The target is a bacterial copper chaperone.

Target sequence: MKVKIKVPDMHCDHCKMTLEQSVGSLEGVSSVTVDLDARVVEADGEFELDDVVSAITNSGYSAREILDIQ

Starting nanobody, numbered sequentially along the chain: QVKLEESGGGSVQTGGSLRLTCAASGRSISYYVMGWFRQAPGKEREFVSGISLGGRGTGYADSVKGRFTISRDNAKNTVDLQMNSLKPEDTAIYYCAASTFLTVLQRESEVAYWGQGTQVTVSS

Predicted complex (target, then binder):
């Protein structure tokens, strides 16, 4: 599964590194890509979507919308 | 695409109970924030209840708080609305709704997929 999530309050390289670490540490996540310009977090692997959303919100960021699921 | 089908509607007396079920097919509801809306004759469709992806967050319209309970079962791919202490003003077509937004569903504009609706009639 590959998911793209809009995270509108992600503004800086620290935000990117925090989210890459938090989401990338989840069981079943094979890779994570953070696009600061688009304000998007992309996760790839076999995981529960709610766990990715929780990792984003527990890090202090907003998970606003699922833009794509593959 | 997810397809939504409601069941459990019918006629009951004031003070009665009904349980509505929304069965989904085509895709898992684990990807959606889910909810219920209703439309009474001559009125606009209004929010009833919503539930988050994991089921931890719920929301209710003021008119149904304490009487209705939303729940989801991702393994069965269903969302339920338990309706207790029913009143004639609850008479409406009830619609299951799915959203790609991640906050608890509250507005019709957030809905991506609708069910066909099921009639609930509450008599005096």
């Amino acid at each position: 599964m590959k998911v793209k999530i809009k995270v509108p309050d992600m503004h800086c390289d620290h935000c990117k590194m925090t989210l890459e670490q938090s989401v990338g540490s989840l069981e079943g996540v094979s890779s994570v890509t953070v696009d600061l310009d688009a304000r998007v977090v992309e996760a790839d692997g076999e995981f529960e979507l709610d766990d990715v959303v929780s990792a984003i919100t527990n890090s202090g960021y907003s998970a606003r919308e699922i833009l794509d699921i593959q | 695409q997810v397809k939504l089908e409601e069941s459990g509607g019918g006629s009951v007396q004031t003070g009665g109970s009904l349980r509505l079920t929304c069965a989904a097919s085509g895709r898992s509801i684990s990807y959606y924030v889910m909810g219920w809306f209703r439309q009474a004759p001559g009125k606009e469709r209004e929010f009833v209840s919503g539930i988050s992806l994991g089921g931890r967050g719920t929301g209710y319209a003021d008119s149904v708080k304490g009487r209705f309970t939303i729940s989801r079962d991702n393994a069965k791919n269903t969302v339920d609305l338990q309706m207790n202490s029913l009143k004639p003003e609850d008479t409406a077509i009830y619609y299951c709704a799915a959203s790609t937004f991640l906050t608890v569903l509250q507005r019709e504009s957030e809905v991506a997929y609708w069910g066909q609706g099921t009639q609930v009639t509450v008599s005096s």

The structures and effects described here come from a structural model, so they are plausible predictions that no experiment has checked.

The first mutant combines Y31F, L53M and T100S. In the starting binder, Tyr31 in CDR1 rests against the target's Met1, Leu49 and Ile69, while Leu53 in CDR2 meets its helical Leu49 and Asp50. Thr100 in CDR3 forms a backbone hydrogen bond with the target's Ile66. Together, the mutations decrease the binder's predicted affinity. The model cannot place this mutant reliably, so there are no new contacts to explain why such mild changes cost anything.

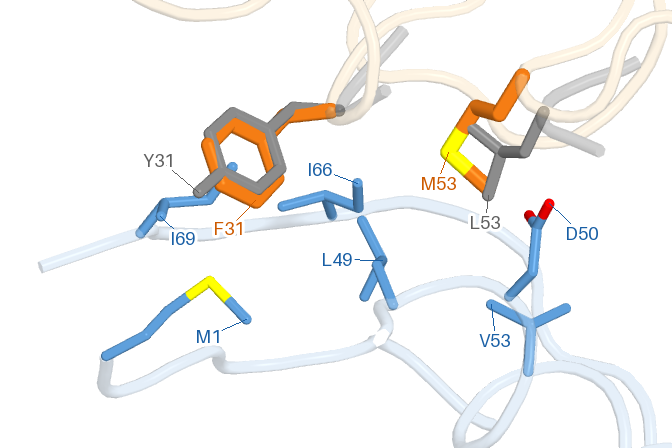
Y31F and L53M near the target's Met1, Leu49, Asp50 and Ile69, with old side chains in gray, new ones in orange and target residues in blue. Here and below, any dashes link polar atoms that lie close in one sampled model; the text goes by what most predictions agree on, which may be fewer bonds.

Next come R27M, R56P and F101L. The binder's Arg27 grazes the target's Ile69, its Arg56 forms a salt bridge to the target's Asp50 and a hydrogen bond to the target's Ser54, and its Phe101 lies against the target's Glu65. With these mutations, the complex is predicted to form less readily. Its geometry is uncertain, but proline cannot make a salt bridge, which is one plausible cost.

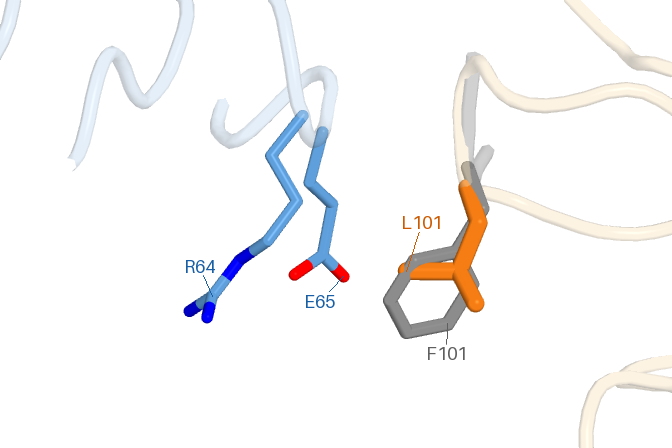
F101L beside the target's Arg64 and Glu65.

L53F and T100R enlarge two binder residues: the leucine on the target's helix and the threonine bonded to the backbone of the target's Ile66. Carrying both, the binder is expected to attach less firmly. No dependable structure emerges, and either larger side chain could be responsible.

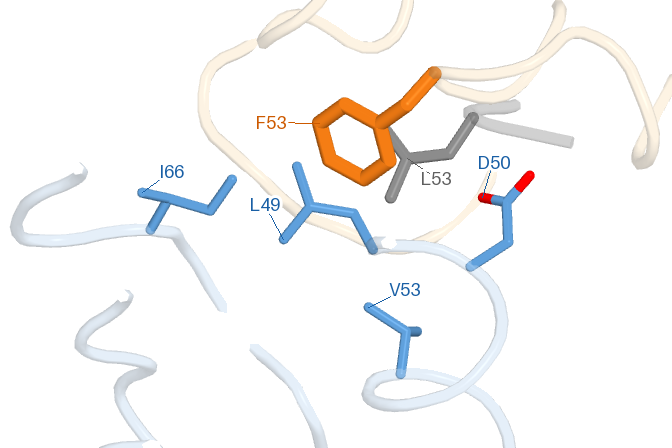
L53F near the target's Leu49, Asp50, Val53 and Ile66.

F101Y and L102I alter neighbors in CDR3. Phe101 touches the target's Glu65. Leu102 nestles among the target's Val53, Ala63, Arg64, Glu65 and Ile66, and makes a backbone hydrogen bond to that Arg64. In predicted binding, the parent, meaning the best design so far, has the advantage. The mutant's position is unresolved. Isoleucine branches closer to the backbone than leucine and may fit less well, though the tyrosine could also matter.

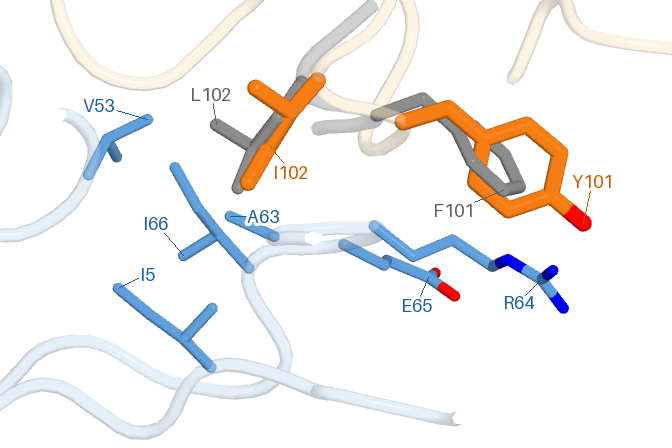
L102I and F101Y with the target's Val53 and the stretch from Ala63 to Ile66.

Another mutant brings together Y31H, G54S and L105D. The binder's Tyr31 lies on the target's Met1, Leu49 and Ile69, its Gly54 just brushes the target's Asp50, and its Leu105 in CDR3 makes no lasting contact. The predicted effect on binding is favorable, and this becomes the parent. His31 keeps the target's Leu49 and Ile69 but lets go of Met1, while Asp105 stays clear of the target. The new Ser54 presses against the target's Asp50 and hydrogen-bonds to it through both backbone and side chain. That closer fit may account for the gain, although it is not tested alone.

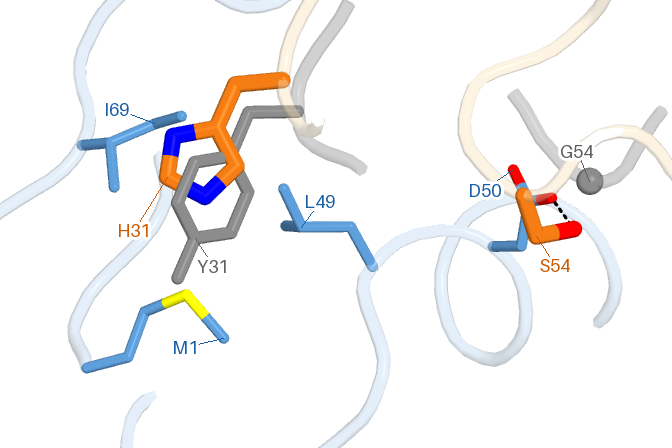
Y31H and G54S near the target's Met1, Leu49, Asp50 and Ile69.

H31M, R56N and L102E reach into all three binding loops. In this parent, His31 meets the target's Leu49 and Ile69, Arg56 forms salt bridges to the target's Asp50 and Asp51, and Leu102 sits between the target's Val53 and Ile66. The changes sharply decrease predicted affinity. The model finds no trustworthy arrangement. Removing a positive charge beside the aspartates and putting a negative one in a greasy site are both likely to be costly.

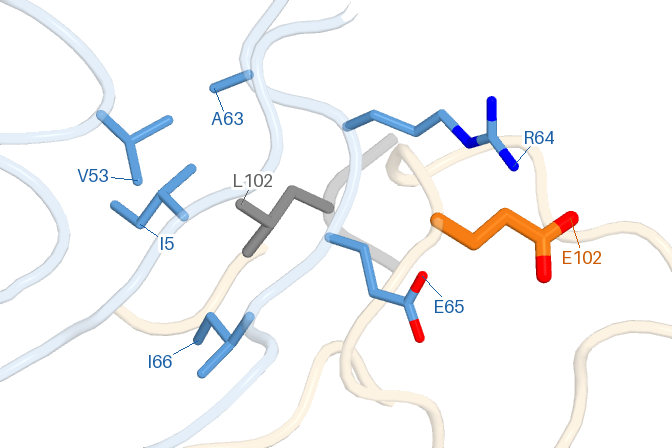
L102E, laid onto the parent's pose, among the target's Ile5, Val53, Ala63 and Ile66.

S54G, D105I and E108P replace the binder's serine bonded to the target's Asp50, along with two CDR3 residues that have no regular contact. The complex is predicted to form much less readily. Gly54 only skims the target's Asp50, with the hydrogen bonds gone, and Ile105 and Pro108 remain off the interface. This fits the idea that a small side chain at 54 helps, though proline might also distort CDR3.

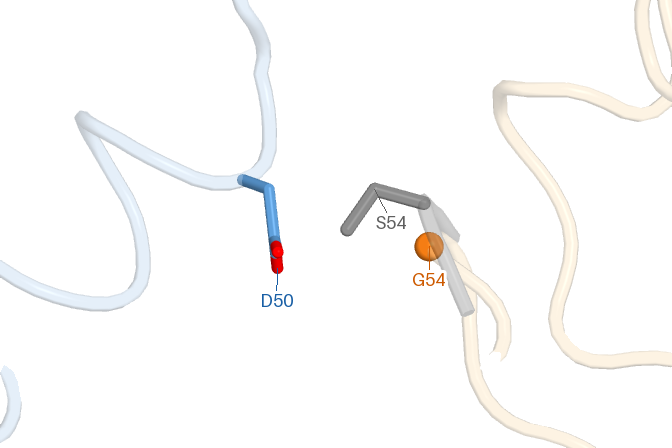
S54G beside the target's Asp50.

T100Y, F101H and L102N rewrite the stretch of CDR3 that runs along the target's strand. Thr100 hydrogen-bonds to the target's Glu65 and Ile66, Phe101 covers its Arg64 and Glu65, and Leu102 reaches across to its Val53. This binder is expected to attach far less firmly. Its placement is unclear, but asparagine is probably a poor substitute for leucine in a largely nonpolar site.

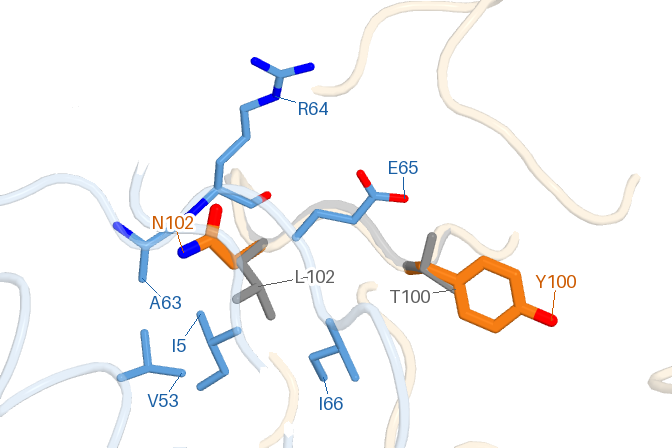
L102N and T100Y, laid onto the parent's pose, near the target's Val53, Arg64, Glu65 and Ile66.

The following mutant pairs L102N with S54L and R56F. Besides the leucine beside the target's Val53 and Ile66, it replaces the CDR2 serine and arginine that engage the target's Asp50. The parent has a large advantage in predicted binding. Again the model settles on no clear complex. The swaps put greasy groups beside charged aspartates and a polar group in the greasy site, a likely mismatch in both places.

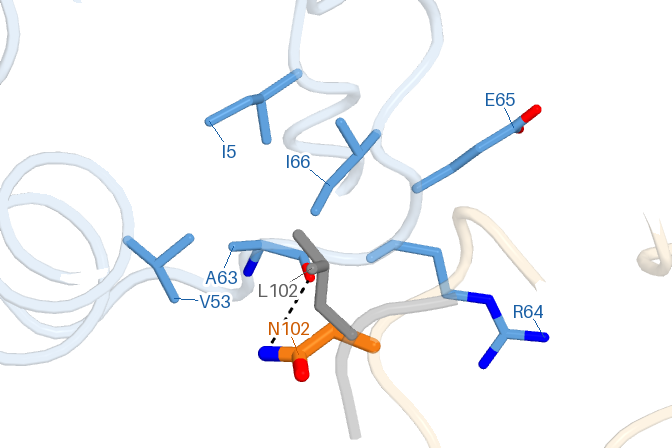
L102N among the target's Ile5, Val53, Ala63 and Ile66.

V33T in CDR1 and T103E in CDR3 change binder residues that have no consistent contact with the target. The modelled effect on binding is favorable, and both carry forward into a new parent. Neither Thr33 nor Glu103 engages the target, so contacts do not explain the gain. An indirect effect on loop shape is possible.

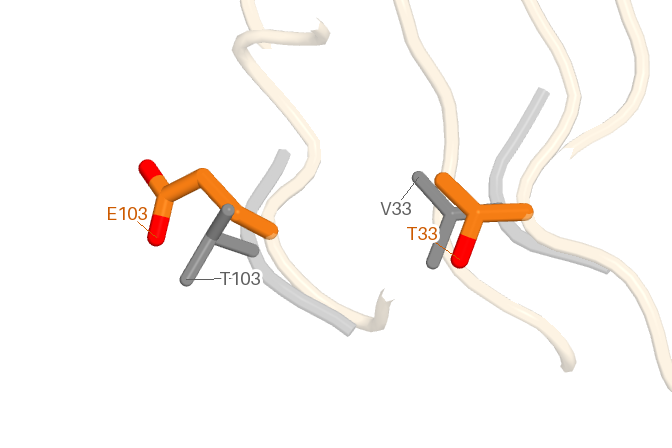
V33T and T103E, with no target residue close enough to draw.

L53V and F101S shrink two binder side chains. Leu53 now leans on the target's Leu49, and Phe101 lies across the target's Arg64 and Glu65. The pair greatly decreases predicted affinity. There is no reliable structure to inspect, but smaller residues would presumably cover less of both the helix and the strand.

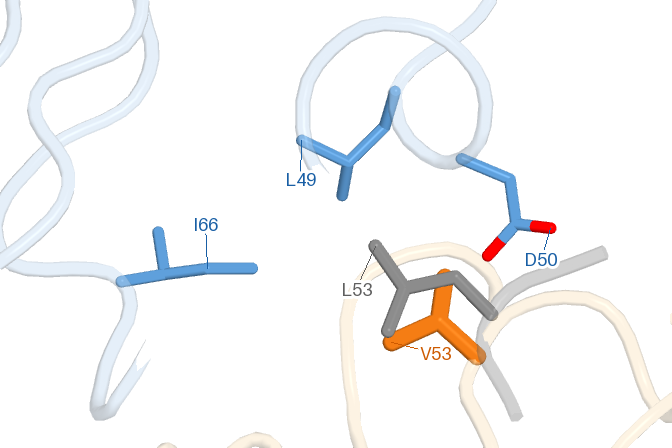
L53V near the target's Leu49, Asp50 and Ile66.

G57S in CDR2 comes with Q106L and A112N in CDR3, all at binder positions without a persistent contact. With these mutations, the complex is predicted to form more readily, and the mutant takes over as parent. The new residues also stay off the target, leaving the improvement unexplained by contacts.

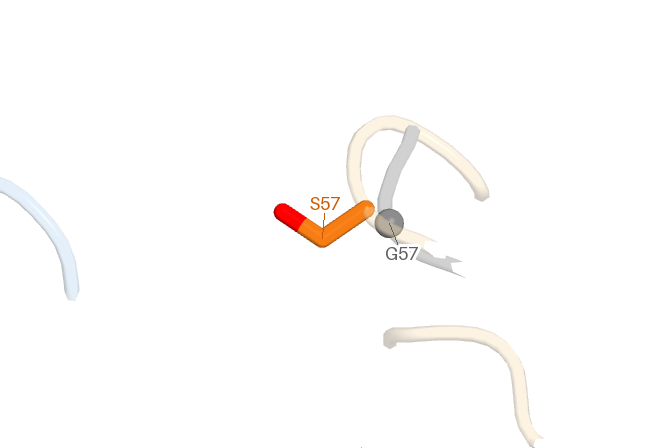
G57S, with no target residue near enough to show.

Next are R56W, T100Y and F101K. The binder's Arg56 rests on the target's Asp50 and forms a salt bridge with its Asp51. Thr100 bonds to the target's Glu65 and Ile66, and Phe101 covers its Arg64 and Glu65. Carrying these changes, the binder is expected to attach much less firmly. Trp56 loses hold of the target, Lys101 hardly reaches it, and the binder's Ser54 no longer sits snugly against Asp50. Tyr100 keeps the backbone bond and leans on the target's Ile66, but gives up the bond to Glu65. The lost salt bridge and aromatic cover probably both contribute.

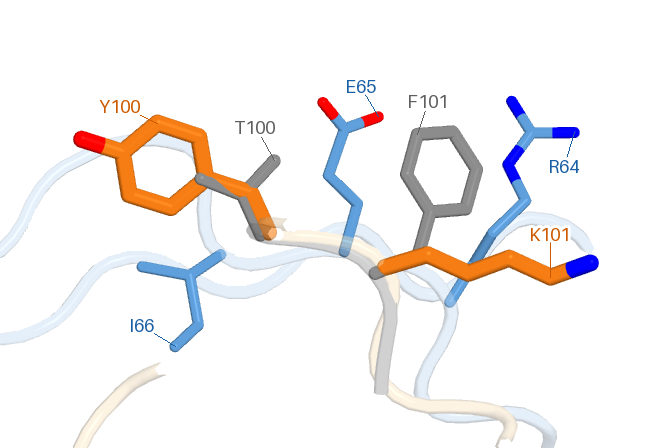
T100Y and F101K beside the target's Arg64, Glu65 and Ile66.

L53R, S54K and T100V replace the binder's leucine on the target's Leu49, its serine on the target's Asp50 and its threonine bonded to the target's Glu65 and Ile66. Predicted binding favors the parent by a wide margin. The mutant cannot be positioned with confidence. Positive charges might seem suited to this acidic helix, but arginine is probably a poor partner for Leu49, lysine may be too long, and valine lacks threonine's hydroxyl.

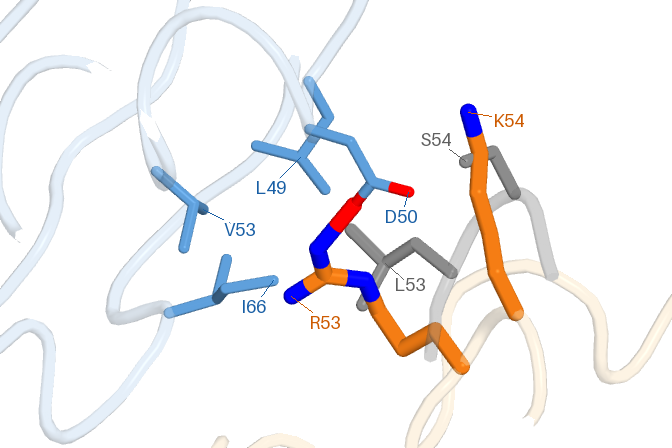
L53R and S54K near the target's Leu49, Asp50 and Val53.

Then come G55S, F101W and L102V. The binder's Gly55 lightly touches the target's Asp50, Phe101 covers the target's Arg64 and Glu65, and Leu102 spans from that strand to the target's Val53. The predicted effect on binding is strongly unfavorable. Trp101 keeps the same partners and Val102 keeps its backbone bond, but the valine loses the target's Val53 and Glu65, suggesting it is too short. In CDR2, Ser55 makes no stable contact and the binder's Ser54 loses its backbone bond to the target's Asp50. New links from Arg56 to the target's Asp50 and Ser54, and from Thr100 to its Glu65, do not appear to compensate.

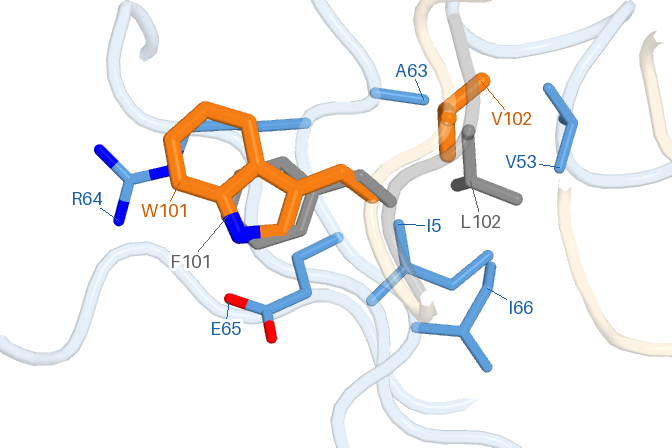
L102V and F101W with the target's Val53, Arg64, Glu65 and Ile66.

H31N, S54K and F101H change the binder's histidine on the target's Leu49 and Ile69, its serine on the target's Asp50, and its phenylalanine on the target's Arg64 and Glu65. These mutations decrease predicted affinity. Asn31 keeps its partners, but His101 no longer reaches the target's Arg64. Lys54 still touches the target's Asp50 and trades the hydrogen bonds for a salt bridge to the target's Glu48, while Arg56 shifts its salt bridge from Asp51 to Asp50. An exposed charge pair may be worth less than the close contacts lost.

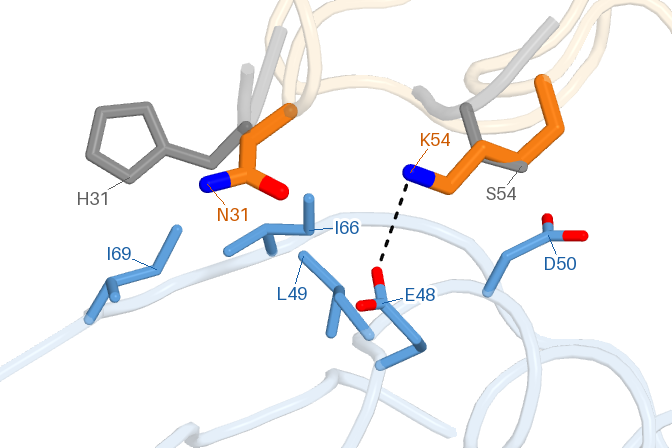
H31N and S54K near the target's Glu48, Leu49, Asp50 and Ile69.

S52H, L53F and S54A alter consecutive residues of CDR2. Ser52 grazes the target's Asp50, Leu53 meets the target's Leu49, and the binder's Ser54 hydrogen-bonds to that same Asp50. The complex is predicted to form more readily, and these mutations are kept. His52 remains a glancing contact, but Phe53 spreads across the target's Leu49, Asp50 and Val53. Ala54 stays against Asp50 without hydrogen bonds, so a snug fit may matter more there than a hydroxyl. Arg56 moves its salt bridge from the target's Asp51 to Asp50, and Leu102 loses touch with the target's Glu65. Broader coverage of the helix is a plausible reason for the gain. If so, the earlier loss with L53F reflects its companion T100R or the different parent.

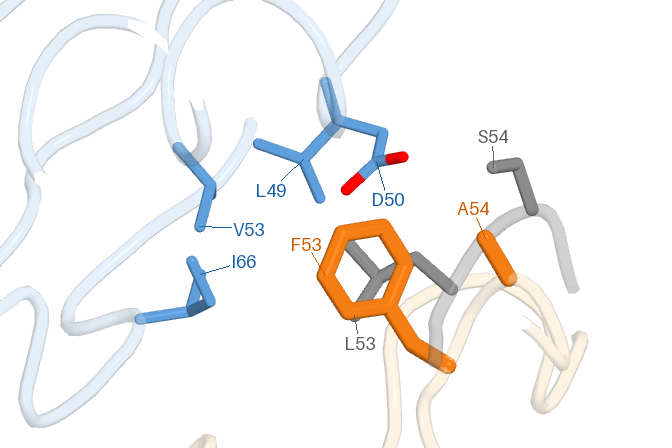
L53F and S54A near the target's Leu49, Asp50, Val53 and Ile66.

This mutant is the best design overall, and is predicted to bind far better than the start. It carries Y31H, V33T, S52H, L53F, G54A, G57S, T103E, L105D, Q106L and A112N, and the model is confident of its interface.

Final sequence: QVKLEESGGGSVQTGGSLRLTCAASGRSISHYTMGWFRQAPGKEREFVSGIHFAGRSTGYADSVKGRFTISRDNAKNTVDLQMNSLKPEDTAIYYCAASTFLEVDLRESEVNYWGQGTQVTVSS

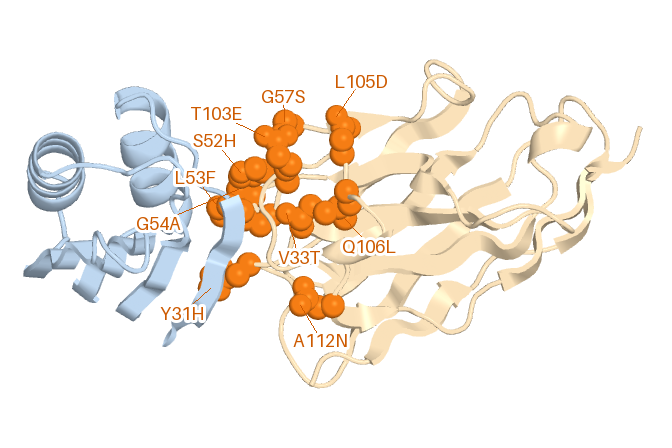
The final complex, with the target in pale blue, the binder in pale orange and side chains that differ from the start as orange spheres.

The predictions favor a binder that holds the target's strand and the adjacent helix together, though no mutation was tested alone. Along the strand, CDR3 makes backbone hydrogen bonds to the target's Arg64 and Ile66. It does best with threonine at 100 to bond with the target's Glu65, phenylalanine at 101 to cover Arg64 and Glu65, and leucine at 102 to fill the space between Val53, Ala63 and Ile66. Every mutant that alters these binder positions fares worse.

On the helix, the predictions favor a large hydrophobic residue at binder position 53 over the target's Leu49 and Val53, a small serine or alanine at 54 against its Asp50, and arginine at 56 to pair with its aspartates. Histidine at 31 suits the target's Leu49 and Ile69. The changes to avoid are polar or shorter residues at 102, small or charged ones at 53, long ones at 54, and loss of the positive charge at 56. Loop positions away from the target offer more freedom, and can improve predicted binding without adding a contact.